# Helix-by-helix replacements in a minibinder against a ThiS family protein

## Starting design and target

The target is a ThiS family protein from *Corynebacterium matruchotii*, possibly one domain of a longer chain. Proteins of this family are best known as small sulfur carriers.

Target sequence: MMVVFLQLWVVGAKISYTPRLRIWWCIISAMDIHYFAAARAARGLAHERITTTAATLAELVDELGRLPDTGTTDSGLSLAQVLSRCSFLVDGRHANMDTAISAAERVDVLPPFAGG

The binder is a 77-residue minibinder built largely from helices. The replacements below fall on helix 1, on helix 2 and on the loop that follows helix 2.

Starting binder sequence: QSPSNADKIRDMMYEKAREHPDKFDEILNAIMDFFDKNPELFSEEGDKKMSLEEYKREVKKFFKKHHPEFAEIFADL

In silico complex, binder last:
């Protein structure tokens, strides 16, 4: 019985661990991701809304790299490979990988070699 | 590590795009087009050779030629 209860924690069951573990509920973020050029081609869409527990841009980028991609881009790169080469704007400002994103509303994904 | 001139010009171009929220996506696409057509300027070798003023000149030239609808946005870099 207790094992089944603990498995429901991961699925977002209403019963939290303890008050100390309510912290992970407070870190759930929602933001708009805008893909440009090769990143748009790899993802197959121009923008989407993402909910995430990522705390930093590095964690978010890793999560985005695991999203479904088109399988074939014009360049033959996967989404994860494209993302590894990108610059990022967080709320319109250039950001590095350790930038905190829990309060971010928008992230722009900007490949360094964009098709016209 | 201090930002390179290539990093500085990238940030300046993004700031210009941010000043025009109604055209932000279009201006970003044009900036990506600039990077695509001038990869040598952003290589390690190019970055070491280019002053910030030389980058500004190249940006202004590119937008006048390839994206004249946005040339004024970059005229005062």
């Amino acid at each position: 019985m207790m094992v089944v209860f603990l498995q429901l924690w991961v699925v977002g069951a209403k019963i939290s661990y303890t008050p100390r573990l309510r912290i992970w509920w407070c870190i759930i973020s929602a933001m708009d991701i805008h893909y440009f050029a090769a990143a748009r081609a790899a993802r197959g869409l121009a923008h989407e809304r993402i909910t995430t527990t990522a705390a930093t841009l590095a964690e978010l980028v890793d999560e985005l790299g695991r999203l479904p991609d088109t399988g074939t881009t014009d360049s033959g790169l996967s989404l994860a490979q494209v993302l590894s080469r990108c610059s990022f704007l967080v709320d319109g400002r250039h950001a590095n990988m350790d930038t905190a994103i829990s309060a971010a509303e928008r992230v722009d994904v900007l490949p360094p070699f964009a098709g016209g | 590590q201090s930002p390179s001139n290539a990093d500085k010009i990238r940030d300046m171009m993004y700031e210009k795009a941010r000043e025009h929220p109604d055209k932000f996506d279009e201006i970003l696409n044009a900036i990506m087009d600039f990077f695509d057509k001038n990869p040598e300027l952003f290589s390690e070798e190019g970055d070491k050779k280019m002053s910030l003023e030389e980058y500004k000149r190249e940006v202004k030239k590119f937008f006048k030629k390839h994206h004249p609808e946005f040339a004024e946005i970059f005229a005062d870099l």

Structures and outcomes alike are computed, not measured: each verdict on binding reflects how a structure prediction model rates the modelled interface. The starting design has no reliable modelled placement on the target, so its contacts cannot be read residue by residue. It serves as the first running best. Each mutant carries one replacement and is compared with the running best, which changes only when a mutant is predicted to improve on it.

## M32R

M32 lies on binder helix 2. The replacement exchanges a flexible, uncharged side chain for a long, positively charged one. With no dependable placement for the running best, what M32 touches is unknown.

The mutant is predicted to weaken binding, and M32 stays. R32 has no dependable placement either, so the contacts offer no explanation. A charge may simply suit this position less well than a greasy side chain.

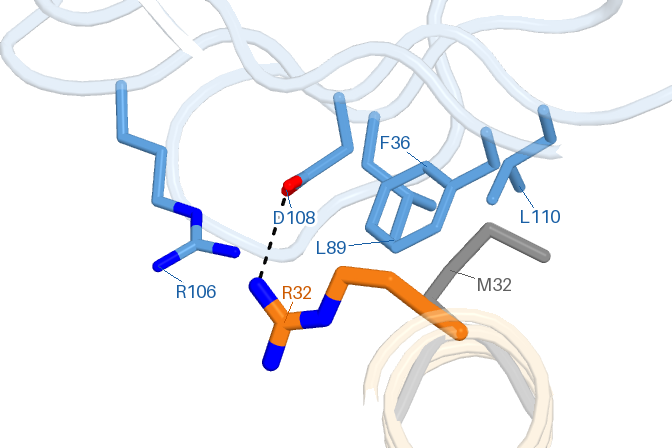
M32R, with the old binder laid onto the new pose: old side chain gray, new one orange, and target residues F36, L89, R106, D108 and L110 blue. Only one of the repeated predictions is pictured each time, with dashes for its possible hydrogen bonds; the discussion ignores those that don't recur across predictions.

## R18N

R18 sits on binder helix 1. The replacement swaps a long, positively charged side chain for a short, neutral, polar one. No contacts can be assigned to R18 in the running best.

The replacement is predicted to be deleterious, so R18 is kept. The new residue cannot be placed with any certainty. N18 has neither the charge nor the reach of arginine, and either loss might matter.

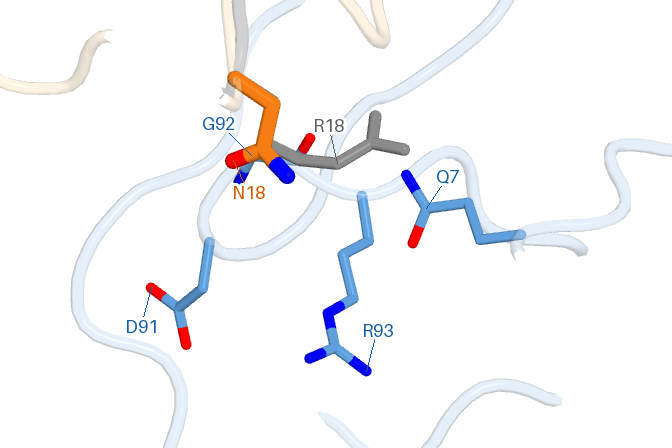
R18N, with the old binder laid onto the new pose, beside target residues Q7, D91, G92 and R93.

## D36L

D36 is near the end of binder helix 2. Here a negatively charged side chain gives way to a larger, greasy one. The surroundings of D36 are still undefined in the running best.

This mutant is expected to be a weaker binder than the running best, which remains unchanged. The model gives L36 no trustworthy position, so no lost or gained contact can be named. The replacement does remove a negative charge, which is one possible cause.

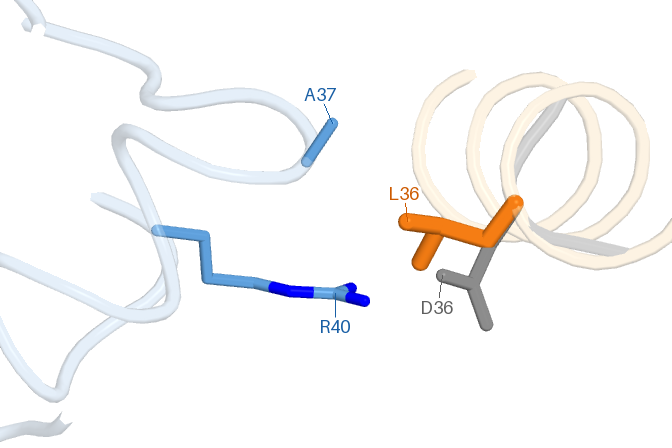
D36L, with the old binder laid onto the new pose, beside target residues A37 and R40.

## N29Y

N29 belongs to the middle of binder helix 2. Tyrosine keeps a polar group but adds a bulky aromatic ring. As before, the running best gives no readable contacts for the old residue.

Binding is predicted to weaken, and asparagine stays. Y29 also lacks a clear placement. The added bulk may be hard to accommodate, but the model shows no specific clash or lost contact to support that.

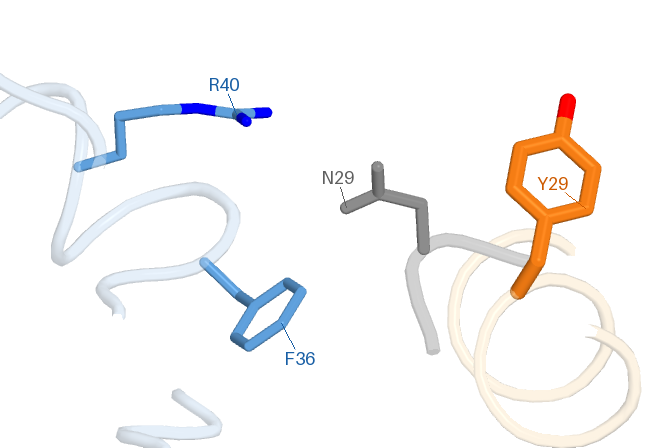
N29Y beside target residues F36 and R40.

## R18L

This mutant returns to R18 on helix 1, this time with leucine. The side chain stays fairly large but loses its charge and all of its hydrogen-bonding ability. The contacts of R18 remain unresolved in the running best.

The mutant is predicted to be a weaker binder, so arginine is retained again. L18 has no firm placement. Because the polar N18 and the greasy L18 both fall short, the positive charge of arginine is a plausible shared loss.

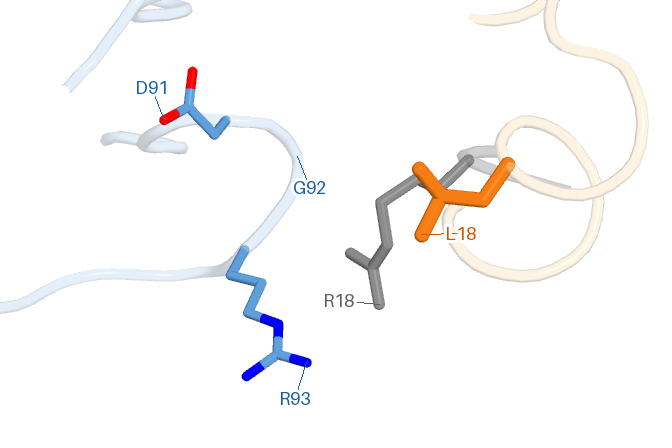
R18L beside target residues D91, G92 and R93.

## D25E

D25 is close to the start of binder helix 2. Glutamate preserves the negative charge and lengthens the side chain, making this a conservative replacement. What D25 meets on the target cannot yet be read.

Even so, the replacement is predicted to be deleterious, and D25 remains in the running best. E25 has no dependable placement. The charge is the same, so the extra length is the likelier source of trouble, though the contacts cannot confirm it.

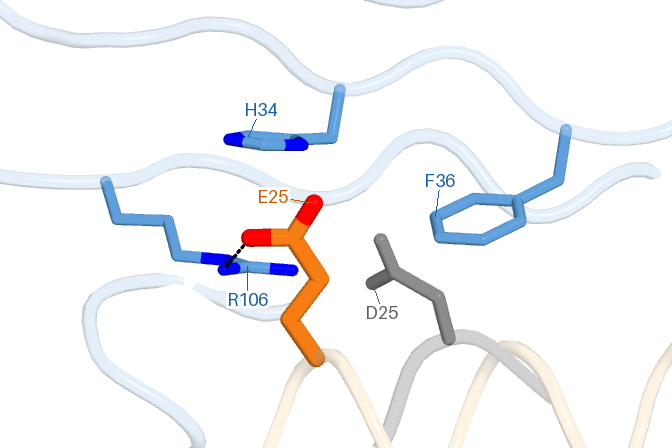
D25E beside target residues H34, F36 and R106.

## D33S

D33 sits further along binder helix 2, next to M32. The replacement takes away a negative charge and leaves a small polar side chain. Nothing certain can be said about the old residue's contacts.

The mutant is predicted to strengthen binding, and S33 is carried forward in the new running best. S33 itself makes no lasting contact with the target, so the gain is not explained by a new direct interaction. Losing the charge may help indirectly. Contacts elsewhere in the running best can now be read.

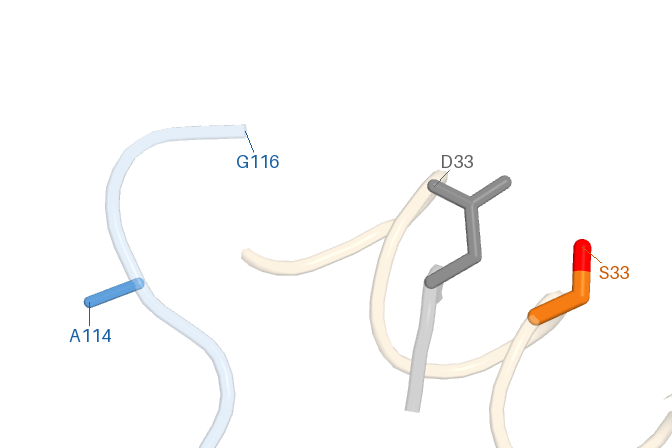
D33S beside target residues A114 and G116.

## M32S

In the running best, M32 on helix 2 lies against target residues L110 and F113. Serine replaces this long, greasy side chain with a short polar one.

The replacement is predicted to be deleterious, and methionine stays. S32 has no trustworthy placement. Serine is too small and polar to replace methionine's greasy surface beside L110 and F113, which probably explains the loss. The earlier R32 mutant also gives up that greasy character.

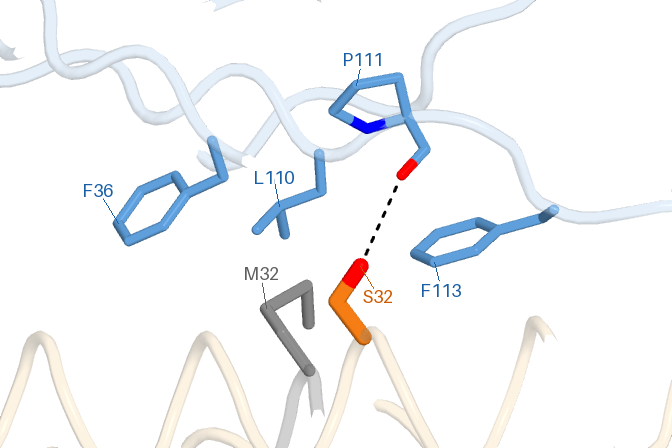
M32S beside target residues F36, L110, P111 and F113.

## L28T

L28, one helical turn before M32, rests on target residues F36, L89 and D108. Threonine is smaller and brings a hydroxyl group to this mostly greasy patch.

Binding is predicted to weaken by a large margin. L28 is kept, and the mutant no longer has a reliable placement. The likely reason is the loss of greasy surface against F36 and L89.

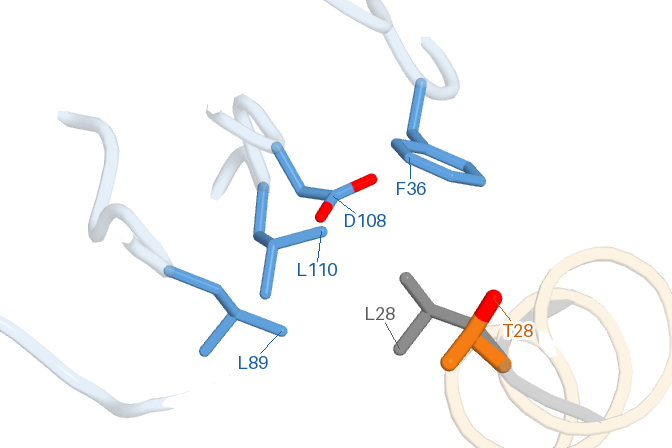
L28T, with the variant laid onto the earlier design's pose, beside target residues F36, L89, D108 and L110.

## F24L

F24 stands near the start of helix 2, where its ring lies against target residues G92 and R106. Leucine is also greasy, but it is smaller and has no aromatic ring.

The mutant is expected to be a far weaker binder, and F24 remains. L24 cannot be placed reliably. Since greasiness is retained, the loss likely reflects the missing ring, whose broad face can suit both a glycine and a positively charged arginine.

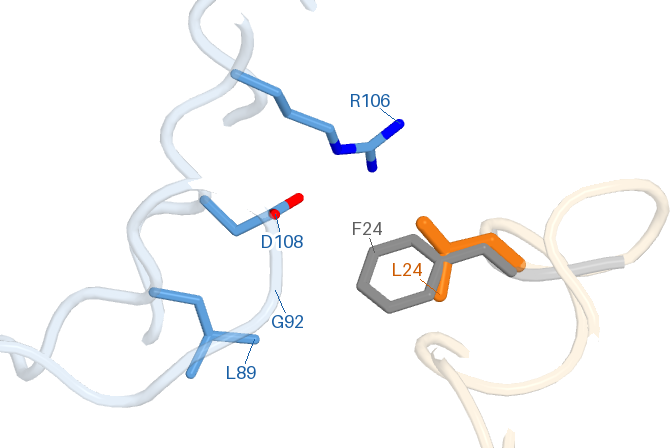
F24L, with the variant laid onto the earlier design's pose, beside target residues L89, G92, R106 and D108.

## L28R

The next mutant revisits L28, whose target contacts are still F36, L89 and D108. Arginine is longer and positively charged. It could in principle be drawn to the negative D108, but it would also bring a charge among greasy neighbors.

The replacement is predicted to be strongly deleterious, so leucine stays in the running best. R28 has no dependable placement, and no compensating contact with D108 can be claimed. As with T28, the probable cause is the loss of a compact greasy side chain.

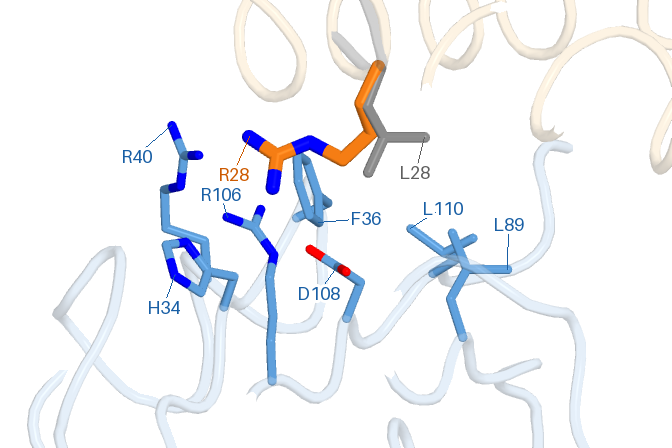
L28R, with the variant laid onto the earlier design's pose, beside target residues H34, F36, R40, L89, R106, D108 and L110.

## R18T

The contacts of R18 on helix 1 are now readable. Its side chain hydrogen-bonds to the backbone of target G92 and lies along G92 and R93. It also sits near the positive charge of R93, which is unfavorable on its own. Threonine removes that repulsion, but it is much shorter.

The mutant is predicted to weaken binding greatly, and R18 is retained. T18 has no reliable placement. The contacts arginine makes through its length appear to outweigh the cost of two nearby positive charges.

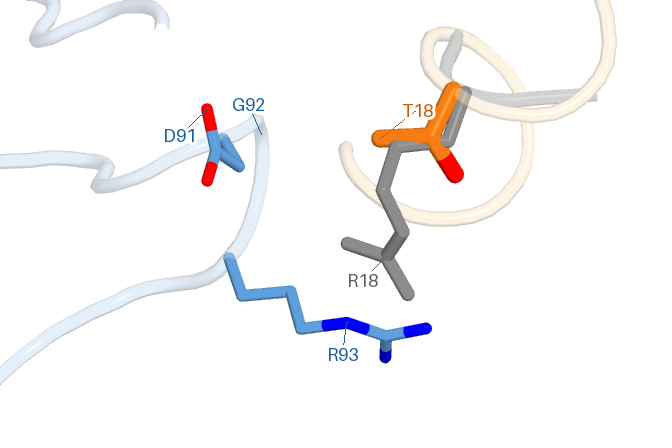
R18T, with the variant laid onto the earlier design's pose, beside target residues D91, G92 and R93.

## D25T

D25 on helix 2 forms a salt bridge with target R106. Threonine gives up the charge, and with it the salt bridge, but keeps a hydroxyl group and adds a methyl group.

The replacement is predicted to be strongly beneficial, and T25 joins S33 in the new running best. T25 hydrogen-bonds to R106 and also lies against F36. Its mixed character seems to suit both neighbors: a polar group for the arginine and a greasy one for the phenylalanine.

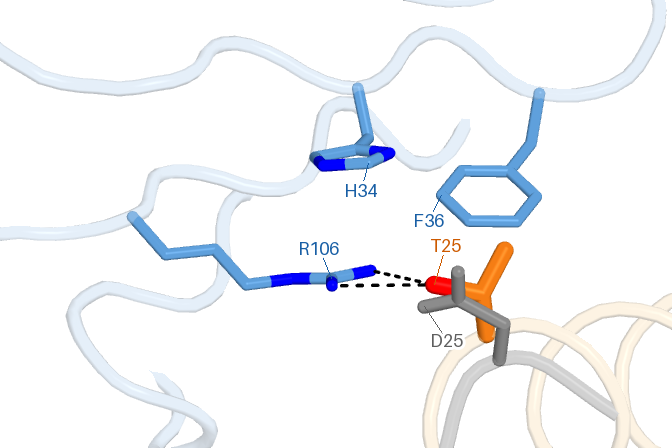
D25T beside target residues H34, F36 and R106.

## F42H

F42 is in the loop after helix 2, where it only grazes target residues A114, G115 and G116. Histidine keeps an aromatic ring but is smaller and more polar.

This mutant is predicted to be a weaker binder, and phenylalanine stays. H42 nevertheless lies against F113 and G115 and hydrogen-bonds to the backbone of G116. These contacts look richer than those of F42, so they do not explain the result.

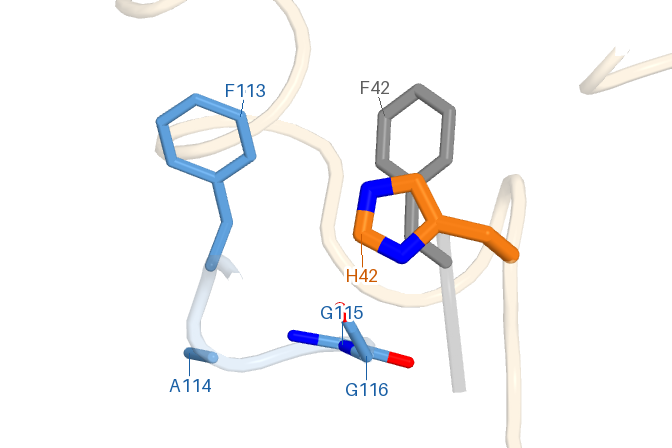
F42H beside target residues F113, A114, G115 and G116.

## R18D

R18 still holds the backbone of target G92 and lies along G92 and R93. Aspartate reverses the charge, which might favor the nearby R93, but it is far shorter than arginine.

Binding is predicted to weaken by a wide margin, and R18 stays once more. D18 has no dependable placement. Opposite charge alone evidently does not rescue the position in the model, and lost reach is a reason that fits T18 and N18 as well.

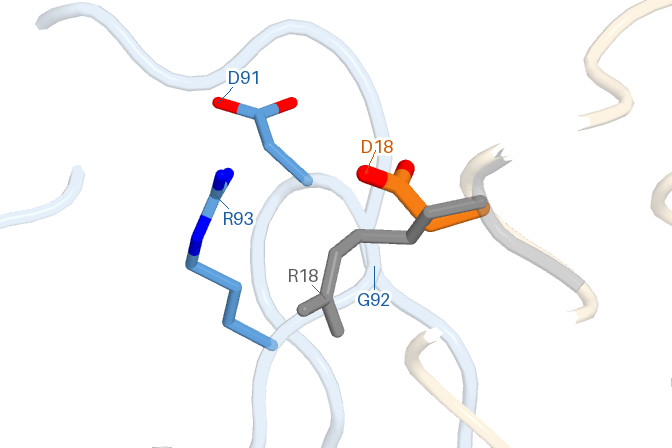
R18D, with the variant laid onto the earlier design's pose, beside target residues D91, G92 and R93.

## D36K

D36, toward the end of helix 2, lies against target F113. Lysine is longer and reverses the charge from negative to positive.

The mutant is expected to be a far weaker binder, so D36 remains in the running best. K36 cannot be placed with certainty. A positive charge appears poorly suited here, although the contact with F113 does not itself show why.

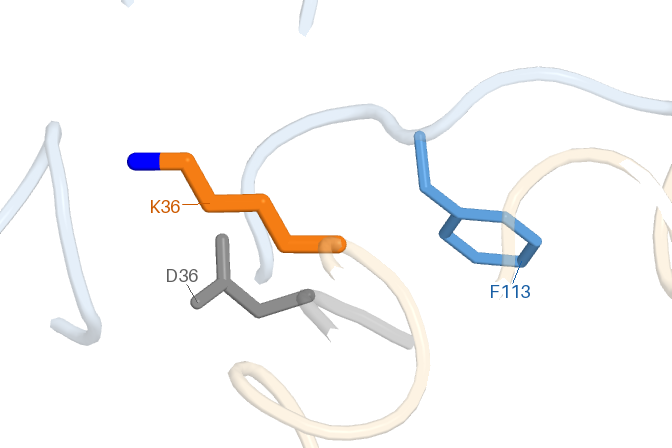
D36K beside target residue F113.

## D36V

At the same position, D36 again starts from its contact with F113. Valine is compact, greasy and uncharged, which might seem a natural match for a phenylalanine.

The replacement is predicted to be deleterious, and aspartate is kept. V36 makes no lasting contact with the target. Like L36 and K36, it lacks a negative charge, which is the simplest feature shared by all three weaker mutants.

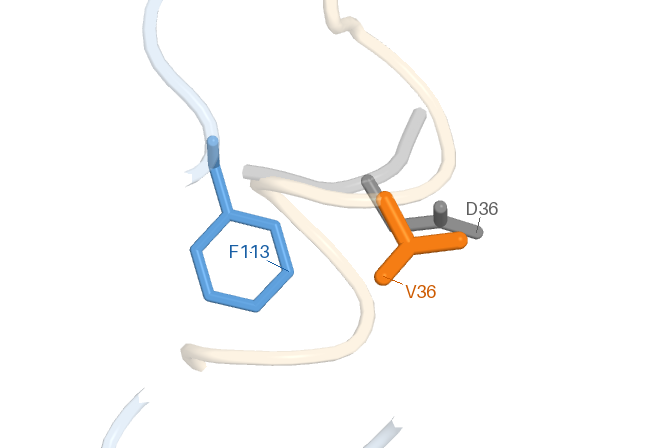
D36V beside target residue F113.

## D36E

Glutamate also replaces D36, which touches F113 in the running best. The negative charge is preserved, while the side chain becomes longer and more flexible.

The mutant is predicted to strengthen binding, and E36 is carried forward. It makes only a marginal contact with target A37, so direct contacts do not account for the gain. Keeping the negative charge is consistent with the results for leucine, lysine and valine, but the benefit of added length remains unexplained.

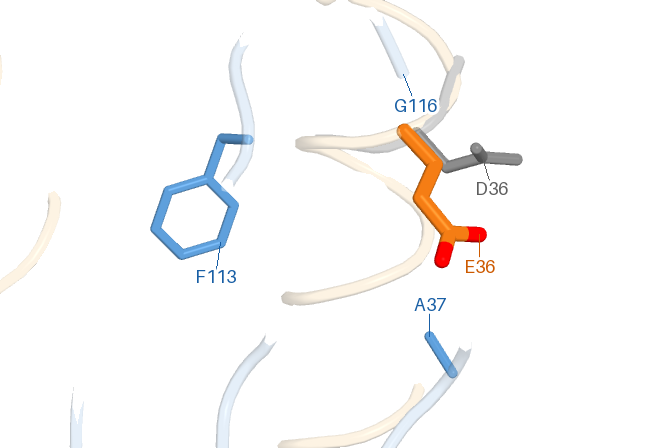
D36E beside target residues A37, F113 and G116.

## Overall best design

The overall best is the D36E mutant, which combines D33S, D25T and D36E. It is predicted to be a far stronger binder than the starting design, and its placement is modelled with confidence.

Final binder sequence: QSPSNADKIRDMMYEKAREHPDKFTEILNAIMSFFEKNPELFSEEGDKKMSLEEYKREVKKFFKKHHPEFAEIFADL

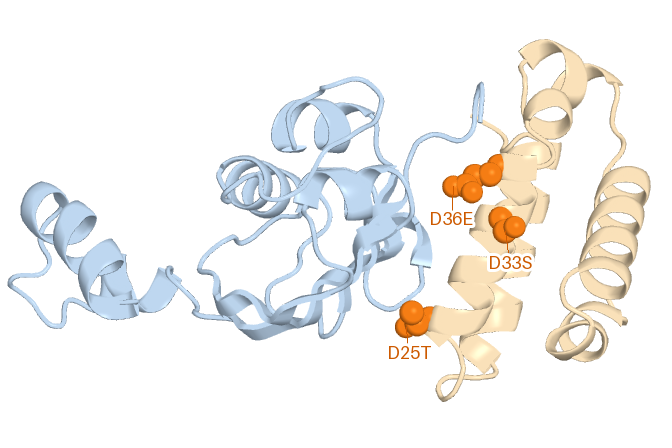
The whole final complex, with the target pale blue, the binder pale orange, and the side chains that differ from the start shown as orange spheres.

## What this target wants from a binder

The predictions favor a greasy core on helix 2. L28 lies against target F36, L89, D108 and L110, while M32 meets F36, L110 and F113. Both positions favor sizeable, uncharged, greasy side chains, and the polar or charged replacements tried there are all predicted to weaken binding. Y14 on helix 1 and F35 on helix 2 add contacts with L89 and L110, and with F113, respectively, but neither is tested by replacement.

Around that core, the side chains need more specific chemistry. Position 24 favors an aromatic ring against G92 and R106; leucine is not enough in the model. Position 18 favors arginine, which reaches the backbone of G92 despite the nearby positive charge of R93. Asparagine, leucine, threonine and aspartate all fare worse. Position 25 favors a small side chain with both polar and greasy parts, able to serve R106 and F36 together, over either acid.

Position 36 favors a negative charge, with glutamate ahead of aspartate, though its contacts do not show why. Serine is preferred to aspartate at position 33, also without a direct contact to explain it. At positions 29 and 42, the predictions favor keeping asparagine over tyrosine and phenylalanine over histidine, but one replacement at each supports no broader rule.

The main things to avoid are polar or charged groups in the greasy core, short side chains in place of R18, and loss of the negative charge at position 36. The F42H mutant adds a caution: extra visible contacts do not guarantee a stronger predicted binder.